Student: What surface does this minibinder cover on its target, S-adenosylmethionine decarboxylase from an uncultured Caudovirales phage?

The target sequence is: MQPLRTWGKHMILDAAGCSPKMIGSHTVVTSFAKTLVKRIEMVPFGEPQVVMFGSGNKKGYTLVQLIETSNICAHFVEENNSMYLDVFSCKNFDPAVVKETVYEFFDAQKFNIKVLVRQAPVERLC

The starting binder is: SERNRRIYRRFHRRLLSLMAGAEEVEERLGMPSPFDHFEAIDRFEELYARLVRENGEADEEALEEFLEEVQEEIEEAIEELEREHRRRFGQ

Folding the sequences together gives this model.
């Protein structure tokens, strides 16, 4: 994996058609977090936090996993079997690995994906 | 290969389903089981990689035997959890 030329990389992954059984499982969501960190070659900082909260059409698990190079966050929505994932890191990672991991754990059928450069406008980047 | 990828996904899905099933019991009893879910995933990944390396193809029979082993480990962990629950609350 080549080093980043900018400060950070931010992958935004919104997915639909997820398995209700899998997104509704604390164990599966926790295992997803641990597996994803390993596959994108990051170092976890502490255990994943996986909490059921929200109400109505926003009820579902929220995941927060700190990594030494920033964080991974996700929100799972029980009403329509969707999920919203952020992978933000100052160490480079492969978005294809993230997408494949989401597919393997949650059987997501459709994806909207954006990968953003994260760089404060400091003078030395030009 | 495409065939190996489909086999991987099918068995991986079944492994996750076993884990979710164990969680239902843990929630009902309000107690965590000793079963290590992450270790089980690592064992699955290592087995799959070895089968593909040695045979060129994912051997479904070997993967089925692995899932049976994991299921037995989960059942033992759940039985232990149920005994502990009875000891605390059933007497």
């Amino acid at each position: 994996m080549q080093p980043l030329r900018t400060w950070g990389k931010h992958m935004i992954l919104d997915a639909a058609g997820c398995s209700p059984k899998m997104i509704g499982s604390h164990t599966v969501v926790t295992s997803f977090a641990k597996t994803l960190v390993k596959r994108i070659e990051m170092v976890p900082f502490g255990e994943p936090q996986v909490v059921m909260f929200g109400s109505g059409n926003k009820k579902g698990y929220t995941l927060v996993q700190l990594i030494e190079t920033s964080n991974i966050c996700a929100h799972f929505v029980e009403e329509n079997n969707s999920m919203y994932l952020d992978v933000f890191s100052c160490k480079n990672f492969d978005p294809a690995v993230v997408k494949e991991t989401v597919y393997e754990f949650f059987d997501a059928q459709k994806f909207n994906i954006k990968v953003l450069v994260r760089q404060a406008p400091v003078e030395r980047l030009c | 290969s495409e065939r190996n990828r489909r086999i991987y996904r099918r068995f991986h899905r079944r492994l996750l389903s076993l884990m979710a099933g164990a969680e239902e019991v843990e929630e009902r009893l309000g107690m965590p089981s000793p079963f290590d879910h992450f270790e089980a995933i690592d064992r699955f990944e290592e087995l799959y990689a070895r089968l593909v390396r040695e045979n060129g193809e994912a051997d479904e029979e070997a993967l089925e035997e692995f899932l049976e082993e994991v299921q037995e480990e989960i059942e033992e962990a759940i039985e232990e959890l149920e005994r502990e629950h009875r000891r605390r609350f059933g007497q």

Tutor: It covers a mostly helical patch where hydrophobic side chains lie among polar and charged ones. All the structures and binding changes here are computed predictions, not measurements.

Student: What does His12Phe do in the binder's first helix?

Tutor: His12 rests against the target's Glu104 and Phe105 and hydrogen-bonds to the Glu104 backbone. Predicted binding is greatly improved, so this variant becomes the reference, the design we build on and compare against. Phenylalanine keeps both neighbors, while binder Arg13 picks up a bond to that backbone. A nonpolar ring probably suits Phe105 better.

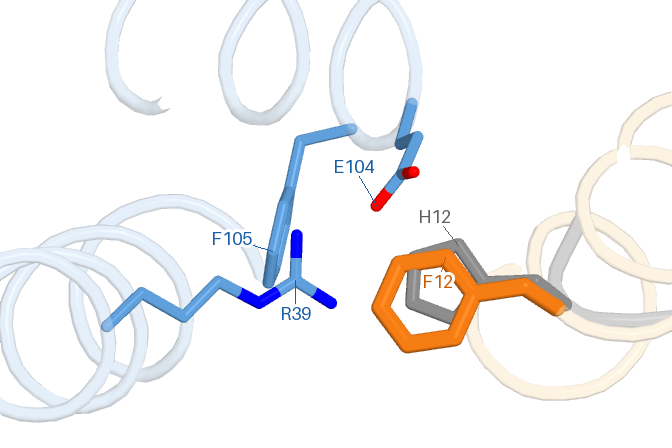
His12Phe is shown near Glu104 and Phe105, with the old side chain gray, the new one orange and target residues blue. Only one of the repeated predictions is pictured each time, with dashes for its possible hydrogen bonds; only those that persist from model to model count as bonds in the text.

Student: And Arg13His, next door?

Tutor: Arg13 forms a salt bridge with the target's Asp107 and bonds to the backbone of Tyr103 and Glu104. The substitution is expected to hurt. Histidine only grazes target Met22, apparently lacking the reach and charge for those interactions.

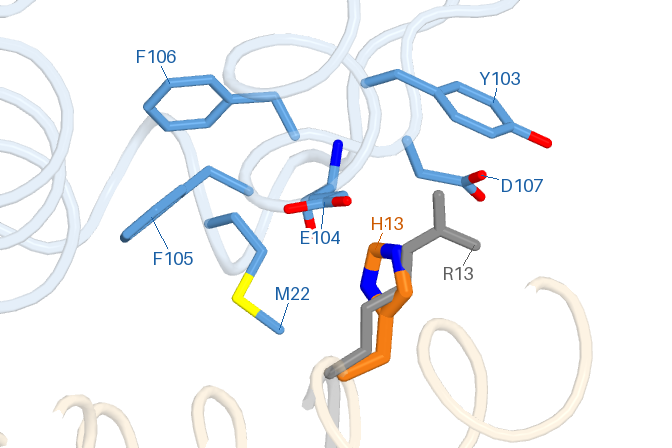
Arg13His is shown with the target's Met22, Tyr103, Glu104 and Asp107.

Student: What about Tyr8Phe/Asp42Glu?

Tutor: Tyr8 hydrogen-bonds to the target's Arg39 and touches Glu104, while Asp42, in the binder's second helix, pairs with target Lys38. Predicted affinity is higher, and both substitutions enter the reference. Phe8 keeps the Glu104 contact without the hydrogen bond, and Glu42 keeps the salt bridge. The contacts do not explain the gain or which substitution supplies it.

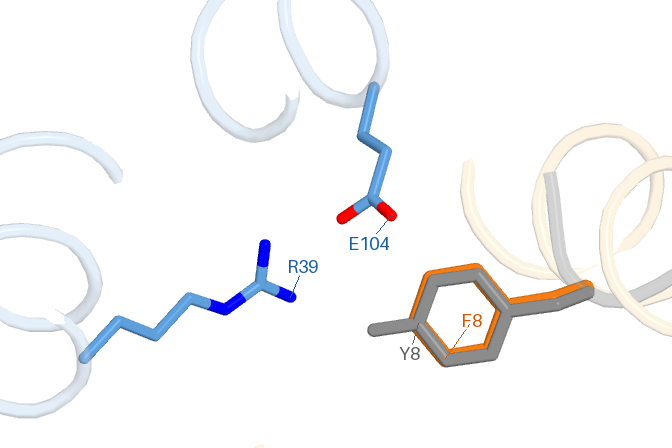
Tyr8Phe is shown beside the target's Arg39 and Glu104.

Student: How does Phe8Asp/Leu16Val fare?

Tutor: Phe8 lies against target Glu104, and Leu16 against target Met22 and Phe105. The pair is strongly disfavored by the calculation. Asp8 puts a negative charge near Glu104, while Val16 keeps leucine's partners and adds target Val28. Repulsion is a plausible cause, though the shorter valine, a poorer helix former, may contribute.

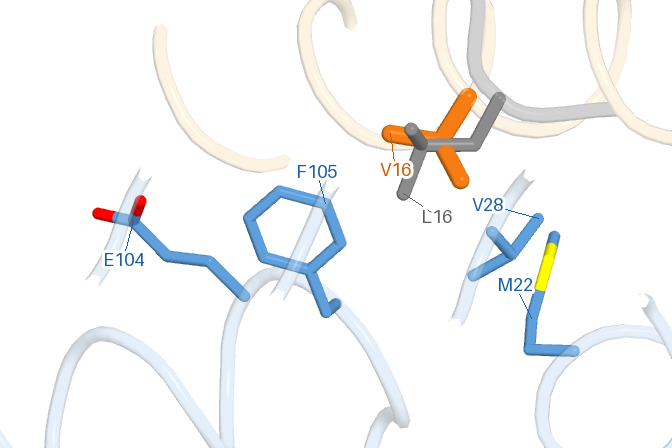
Leu16Val is shown among the target's Met22, Val28 and Phe105.

Student: What happens with Phe38Tyr?

Tutor: Phe38, in the second helix, leans on the target's Lys34 and Thr35. Predicted binding is essentially unchanged, so the reference stands. Tyrosine touches the same residues, and its hydroxyl seems to add little.

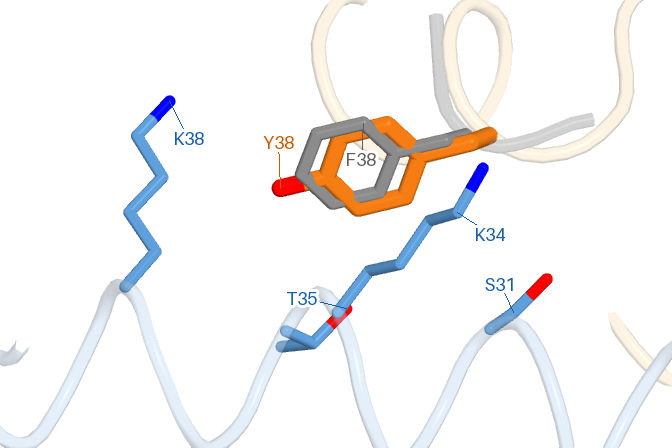
Phe38Tyr is shown near the target's Lys34 and Thr35.

Student: And Arg13Asp?

Tutor: Arginine here engages the target's Asp107 and nearby backbone. Predicted affinity is much lower. Aspartate loses those interactions and merely brushes target Met22. Like histidine it is too short to stand in, and its negative charge probably suits the Asp107 region even less.

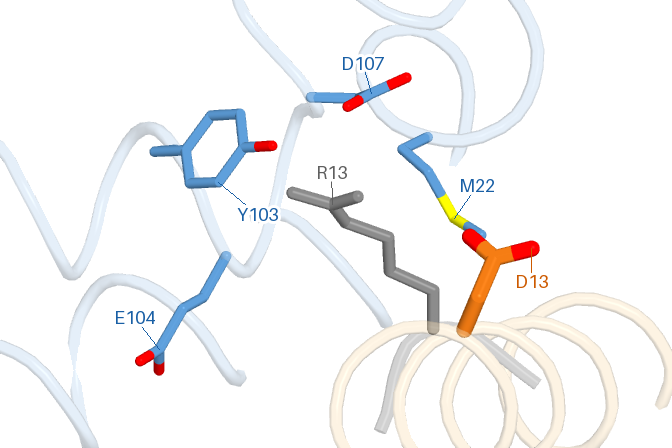
Arg13Asp is shown with the target's Met22, Tyr103, Glu104 and Asp107.

Student: What does Glu23Arg/Glu42Arg do?

Tutor: Glu23 hydrogen-bonds to the target's Ser25 and the backbone of His26 and Thr27, and Glu42 pairs with target Lys38. This variant is predicted to be deleterious. Arg23 retains only contact with His26, and Arg42 brings a positive charge near Lys38. Lost bonds, repulsion or both could be responsible.

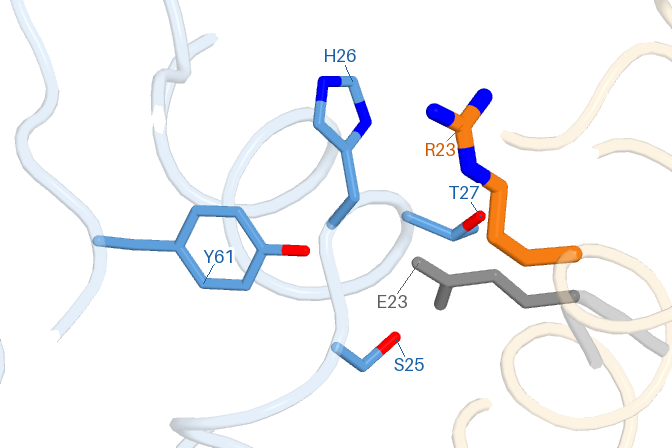
Glu23Arg is shown beside the target's Ser25, His26 and Thr27.

Student: How about Leu16Arg/Phe38Gln?

Tutor: Leu16 sits against the target's Met22 and Phe105, and Phe38 against its Lys34 and Thr35. Predicted binding is sharply reduced. Arg16 reaches target Asp107 and the Glu104 and Phe105 backbone, and Gln38 bonds to target Ser31 and Thr35, but binder Arg13 loses its backbone bonds. The new polar contacts may not repay that loss and the cost of a charge in a hydrophobic spot.

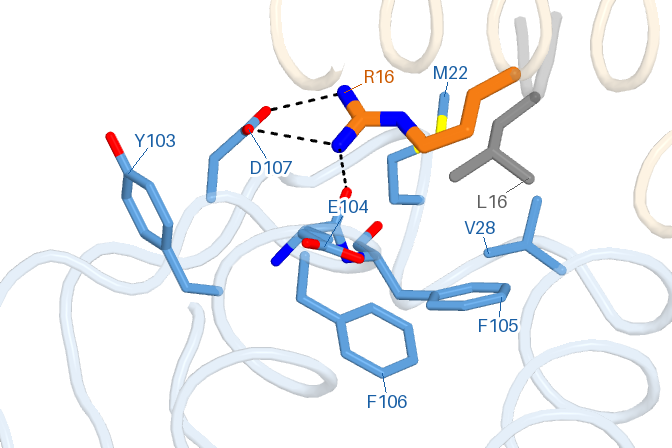
Leu16Arg is shown with the target's Met22, Glu104, Phe105 and Asp107.

Student: And Ala20Val/Phe38Gln?

Tutor: Ala20 touches target Lys21, and Phe38 again starts against Lys34 and Thr35. This pair is expected to help, and it joins the reference. Val20 stays against Lys21, which gains a hydrogen bond from binder Ser17. Gln38 keeps the Lys34 contact and bonds to Thr35. Fuller packing or the new bonds could account for the gain.

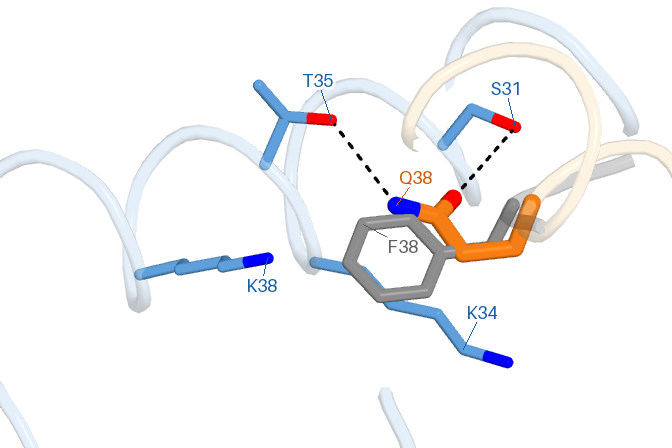
Phe38Gln is shown near the target's Ser31, Lys34 and Thr35.

Student: What comes of Glu23Ser?

Tutor: Glu23 bonds to the target's Ser25, His26 and Thr27. The substitution is predicted to be neutral and is not kept. Serine simply touches Thr27, so those hydrogen bonds seem to bring little net benefit, perhaps because water competes for them.

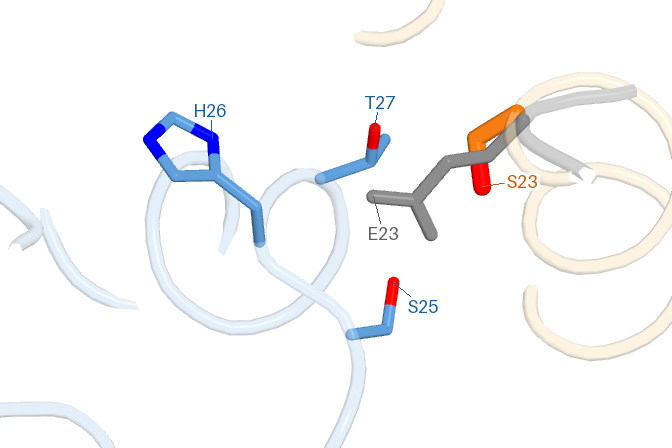
Glu23Ser is shown with the target's Ser25, His26 and Thr27.

Student: And His37Ser?

Tutor: His37 reaches from the second helix to target Thr27. Predicted affinity is about the same, and the reference stays. Serine hardly meets the target's Thr27 and Ser31, which suggests the ring's contact is dispensable.

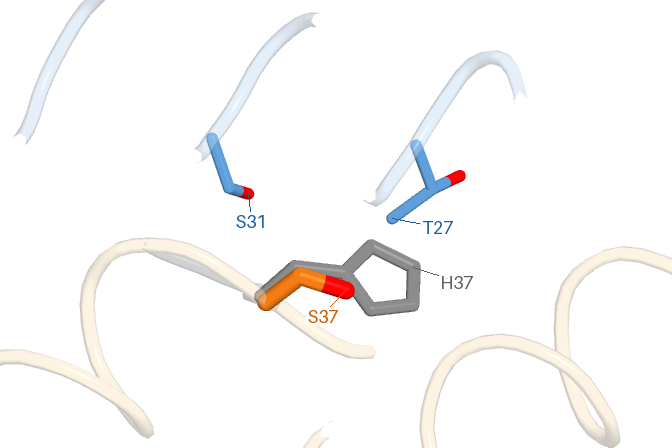
His37Ser is shown beside the target's Thr27 and Ser31.

Student: What about Phe8Asn/Arg9Met?

Tutor: Both original residues touch target Glu104, and Arg9 also contacts the target's Tyr103 and forms a salt bridge with its Glu100. The variant is disfavored by the calculation. Asn8 scarcely reaches Glu104, while Met9 preserves the packing but not the salt bridge. Either loss might matter.

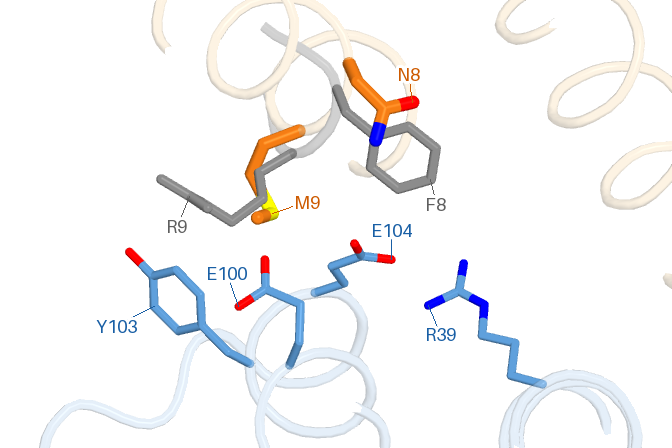
Phe8Asn/Arg9Met is shown with the target's Glu100, Tyr103 and Glu104.

Student: How does Ser17Gln/Glu42Trp compare?

Tutor: Ser17 bonds to target Lys21, and in this reference Glu42 only skims target Lys38. Predicted binding is about unchanged, so neither is adopted. Gln17 gives up the bond, while Trp42 lies against the target's Thr35 and Lys38. The effects may cancel, or both may be small.

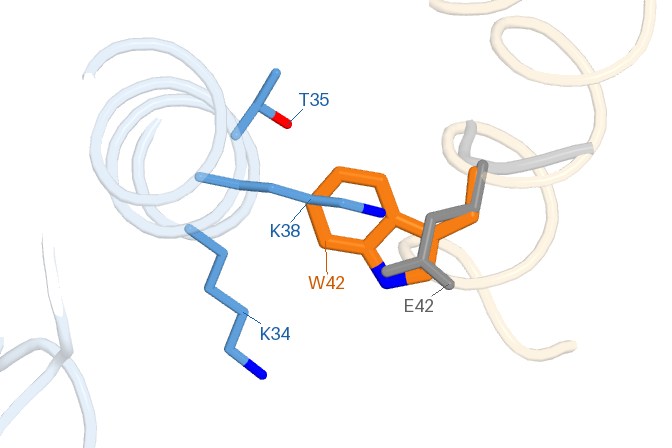
Glu42Trp is shown near the target's Lys34, Thr35 and Lys38.

Student: And Glu23Gly/Gln38Phe?

Tutor: Glu23 bonds to the target from Ser25 to Thr27, and Gln38 touches target Lys34 and bonds to Thr35. The calculation has no clear preference, leaving the reference as it is. Glycine nearly loses contact, and phenylalanine settles back against Lys34 and Thr35. This hints that Val20 drives the Ala20Val/Phe38Gln gain, though no variant isolates it.

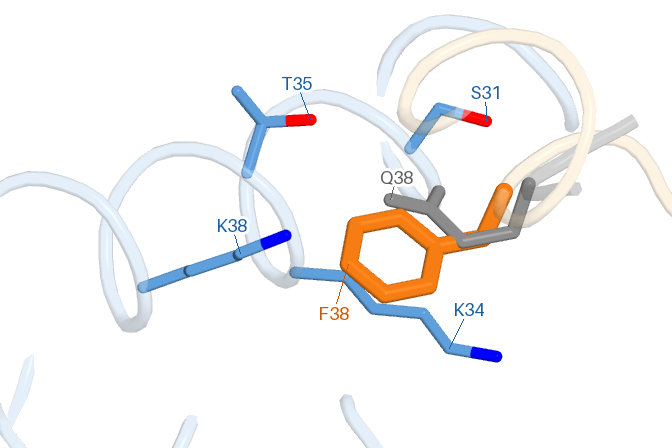
Gln38Phe is shown beside the target's Lys34 and Thr35.

Student: What does His37Asn do?

Tutor: It replaces the ring that touches target Thr27. This is expected neither to help nor to hurt, and histidine stays. Asparagine makes only glancing contact with the target's Thr27 and Ser31, much as serine does, again suggesting a tolerant position.

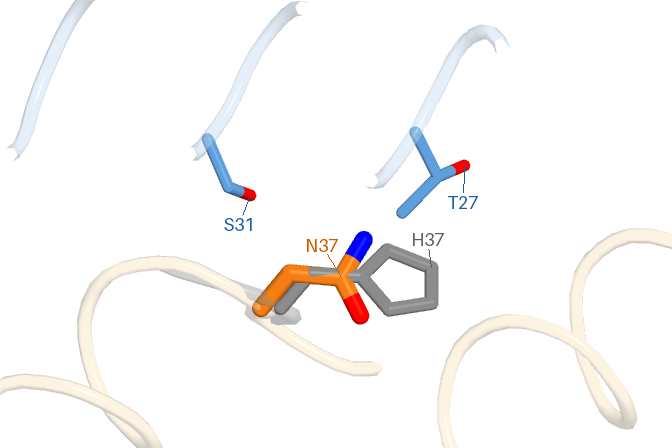
His37Asn is shown with the target's Thr27 and Ser31.

Student: What about Phe12Glu/Gln38Gly?

Tutor: Phe12 lies against the target's Glu104 and Phe105, and Gln38 meets its Lys34 and Thr35. Predicted affinity is far lower. The binder cannot be placed reliably, so its new contacts are unknown. An acid near Glu104 and Phe105 is probably unfavorable, and glycine may also loosen the second helix.

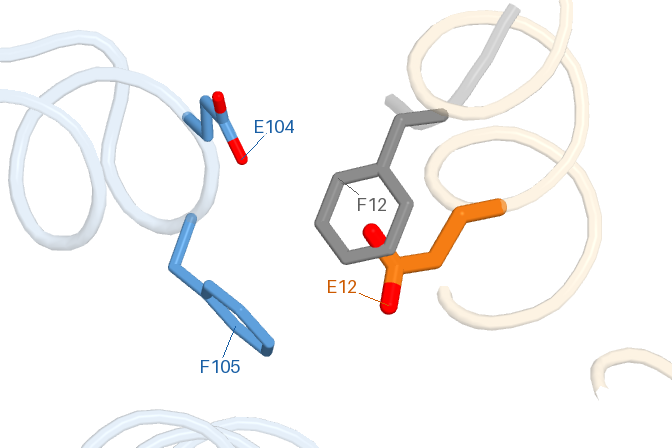
Phe12Glu is shown with the target's Glu104 and Phe105.

Student: And Val20Pro/Glu23Ser?

Tutor: Val20 touches target Lys21, and Glu23 bonds to the target from Ser25 to Thr27. The pair is predicted to be strongly deleterious. Pro20 contacts the target's Lys21, Ser25 and Val28, and Ser23 bonds to Thr27, but binder Ser17 loses its bond to Lys21. Since Glu23Ser alone is predicted to be neutral, proline is the likely cause, probably by disturbing the first helix.

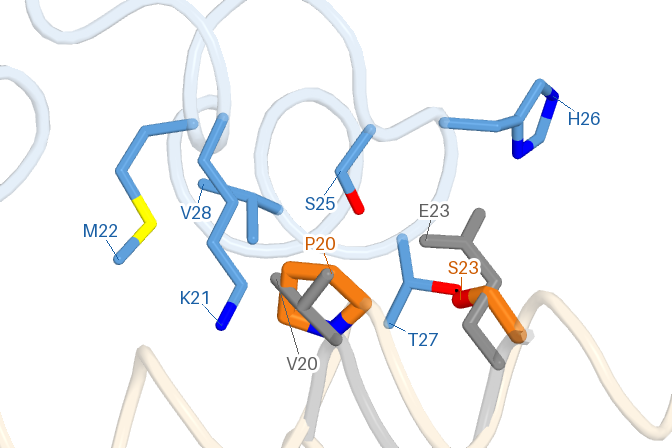
Val20Pro/Glu23Ser is shown among the target's Lys21, Ser25, Thr27 and Val28.

Student: Which design ranks best overall?

Tutor: The one carrying Tyr8Phe/His12Phe/Ala20Val/Phe38Gln/Asp42Glu. Its interface is confidently modelled, and its predicted binding is greatly improved over the start.

Its sequence is: SERNRRIFRRFFRRLLSLMVGAEEVEERLGMPSPFDHQEAIERFEELYARLVRENGEADEEALEEFLEEVQEEIEEAIEELEREHRRRFGQ

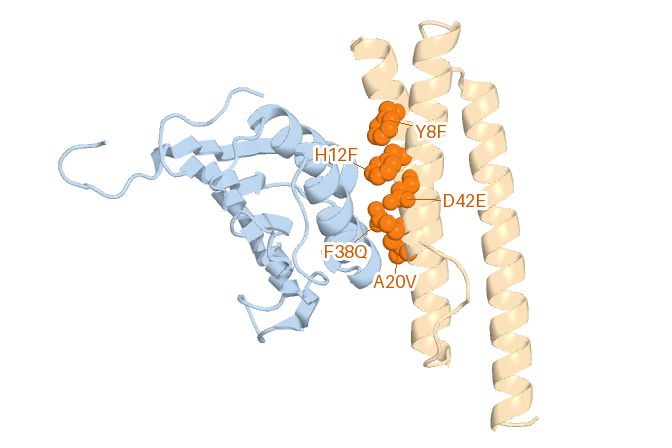
The whole final complex is shown with the target pale blue, the binder pale orange and side chains that differ from the start as orange spheres.

Student: So what does this target want from a binder?

Tutor: The predictions favor a first helix that sets Phe12 against target Phe105 and extends Arg13 to target Asp107 and the nearby backbone. Single substitutions support both. Paired substitutions suggest, less firmly, a hydrophobic leucine at binder position 16, an aromatic ring at 8, arginine at 9 and valine at 20. Positions 23, 37 and 38 accept several side chains.

The predictions disfavor short replacements for Arg13 and proline within the first helix. They also disfavor variants that put a charge into the hydrophobic patch around the target's Met22 and Phe105, or a like charge beside its Glu104 or Lys38.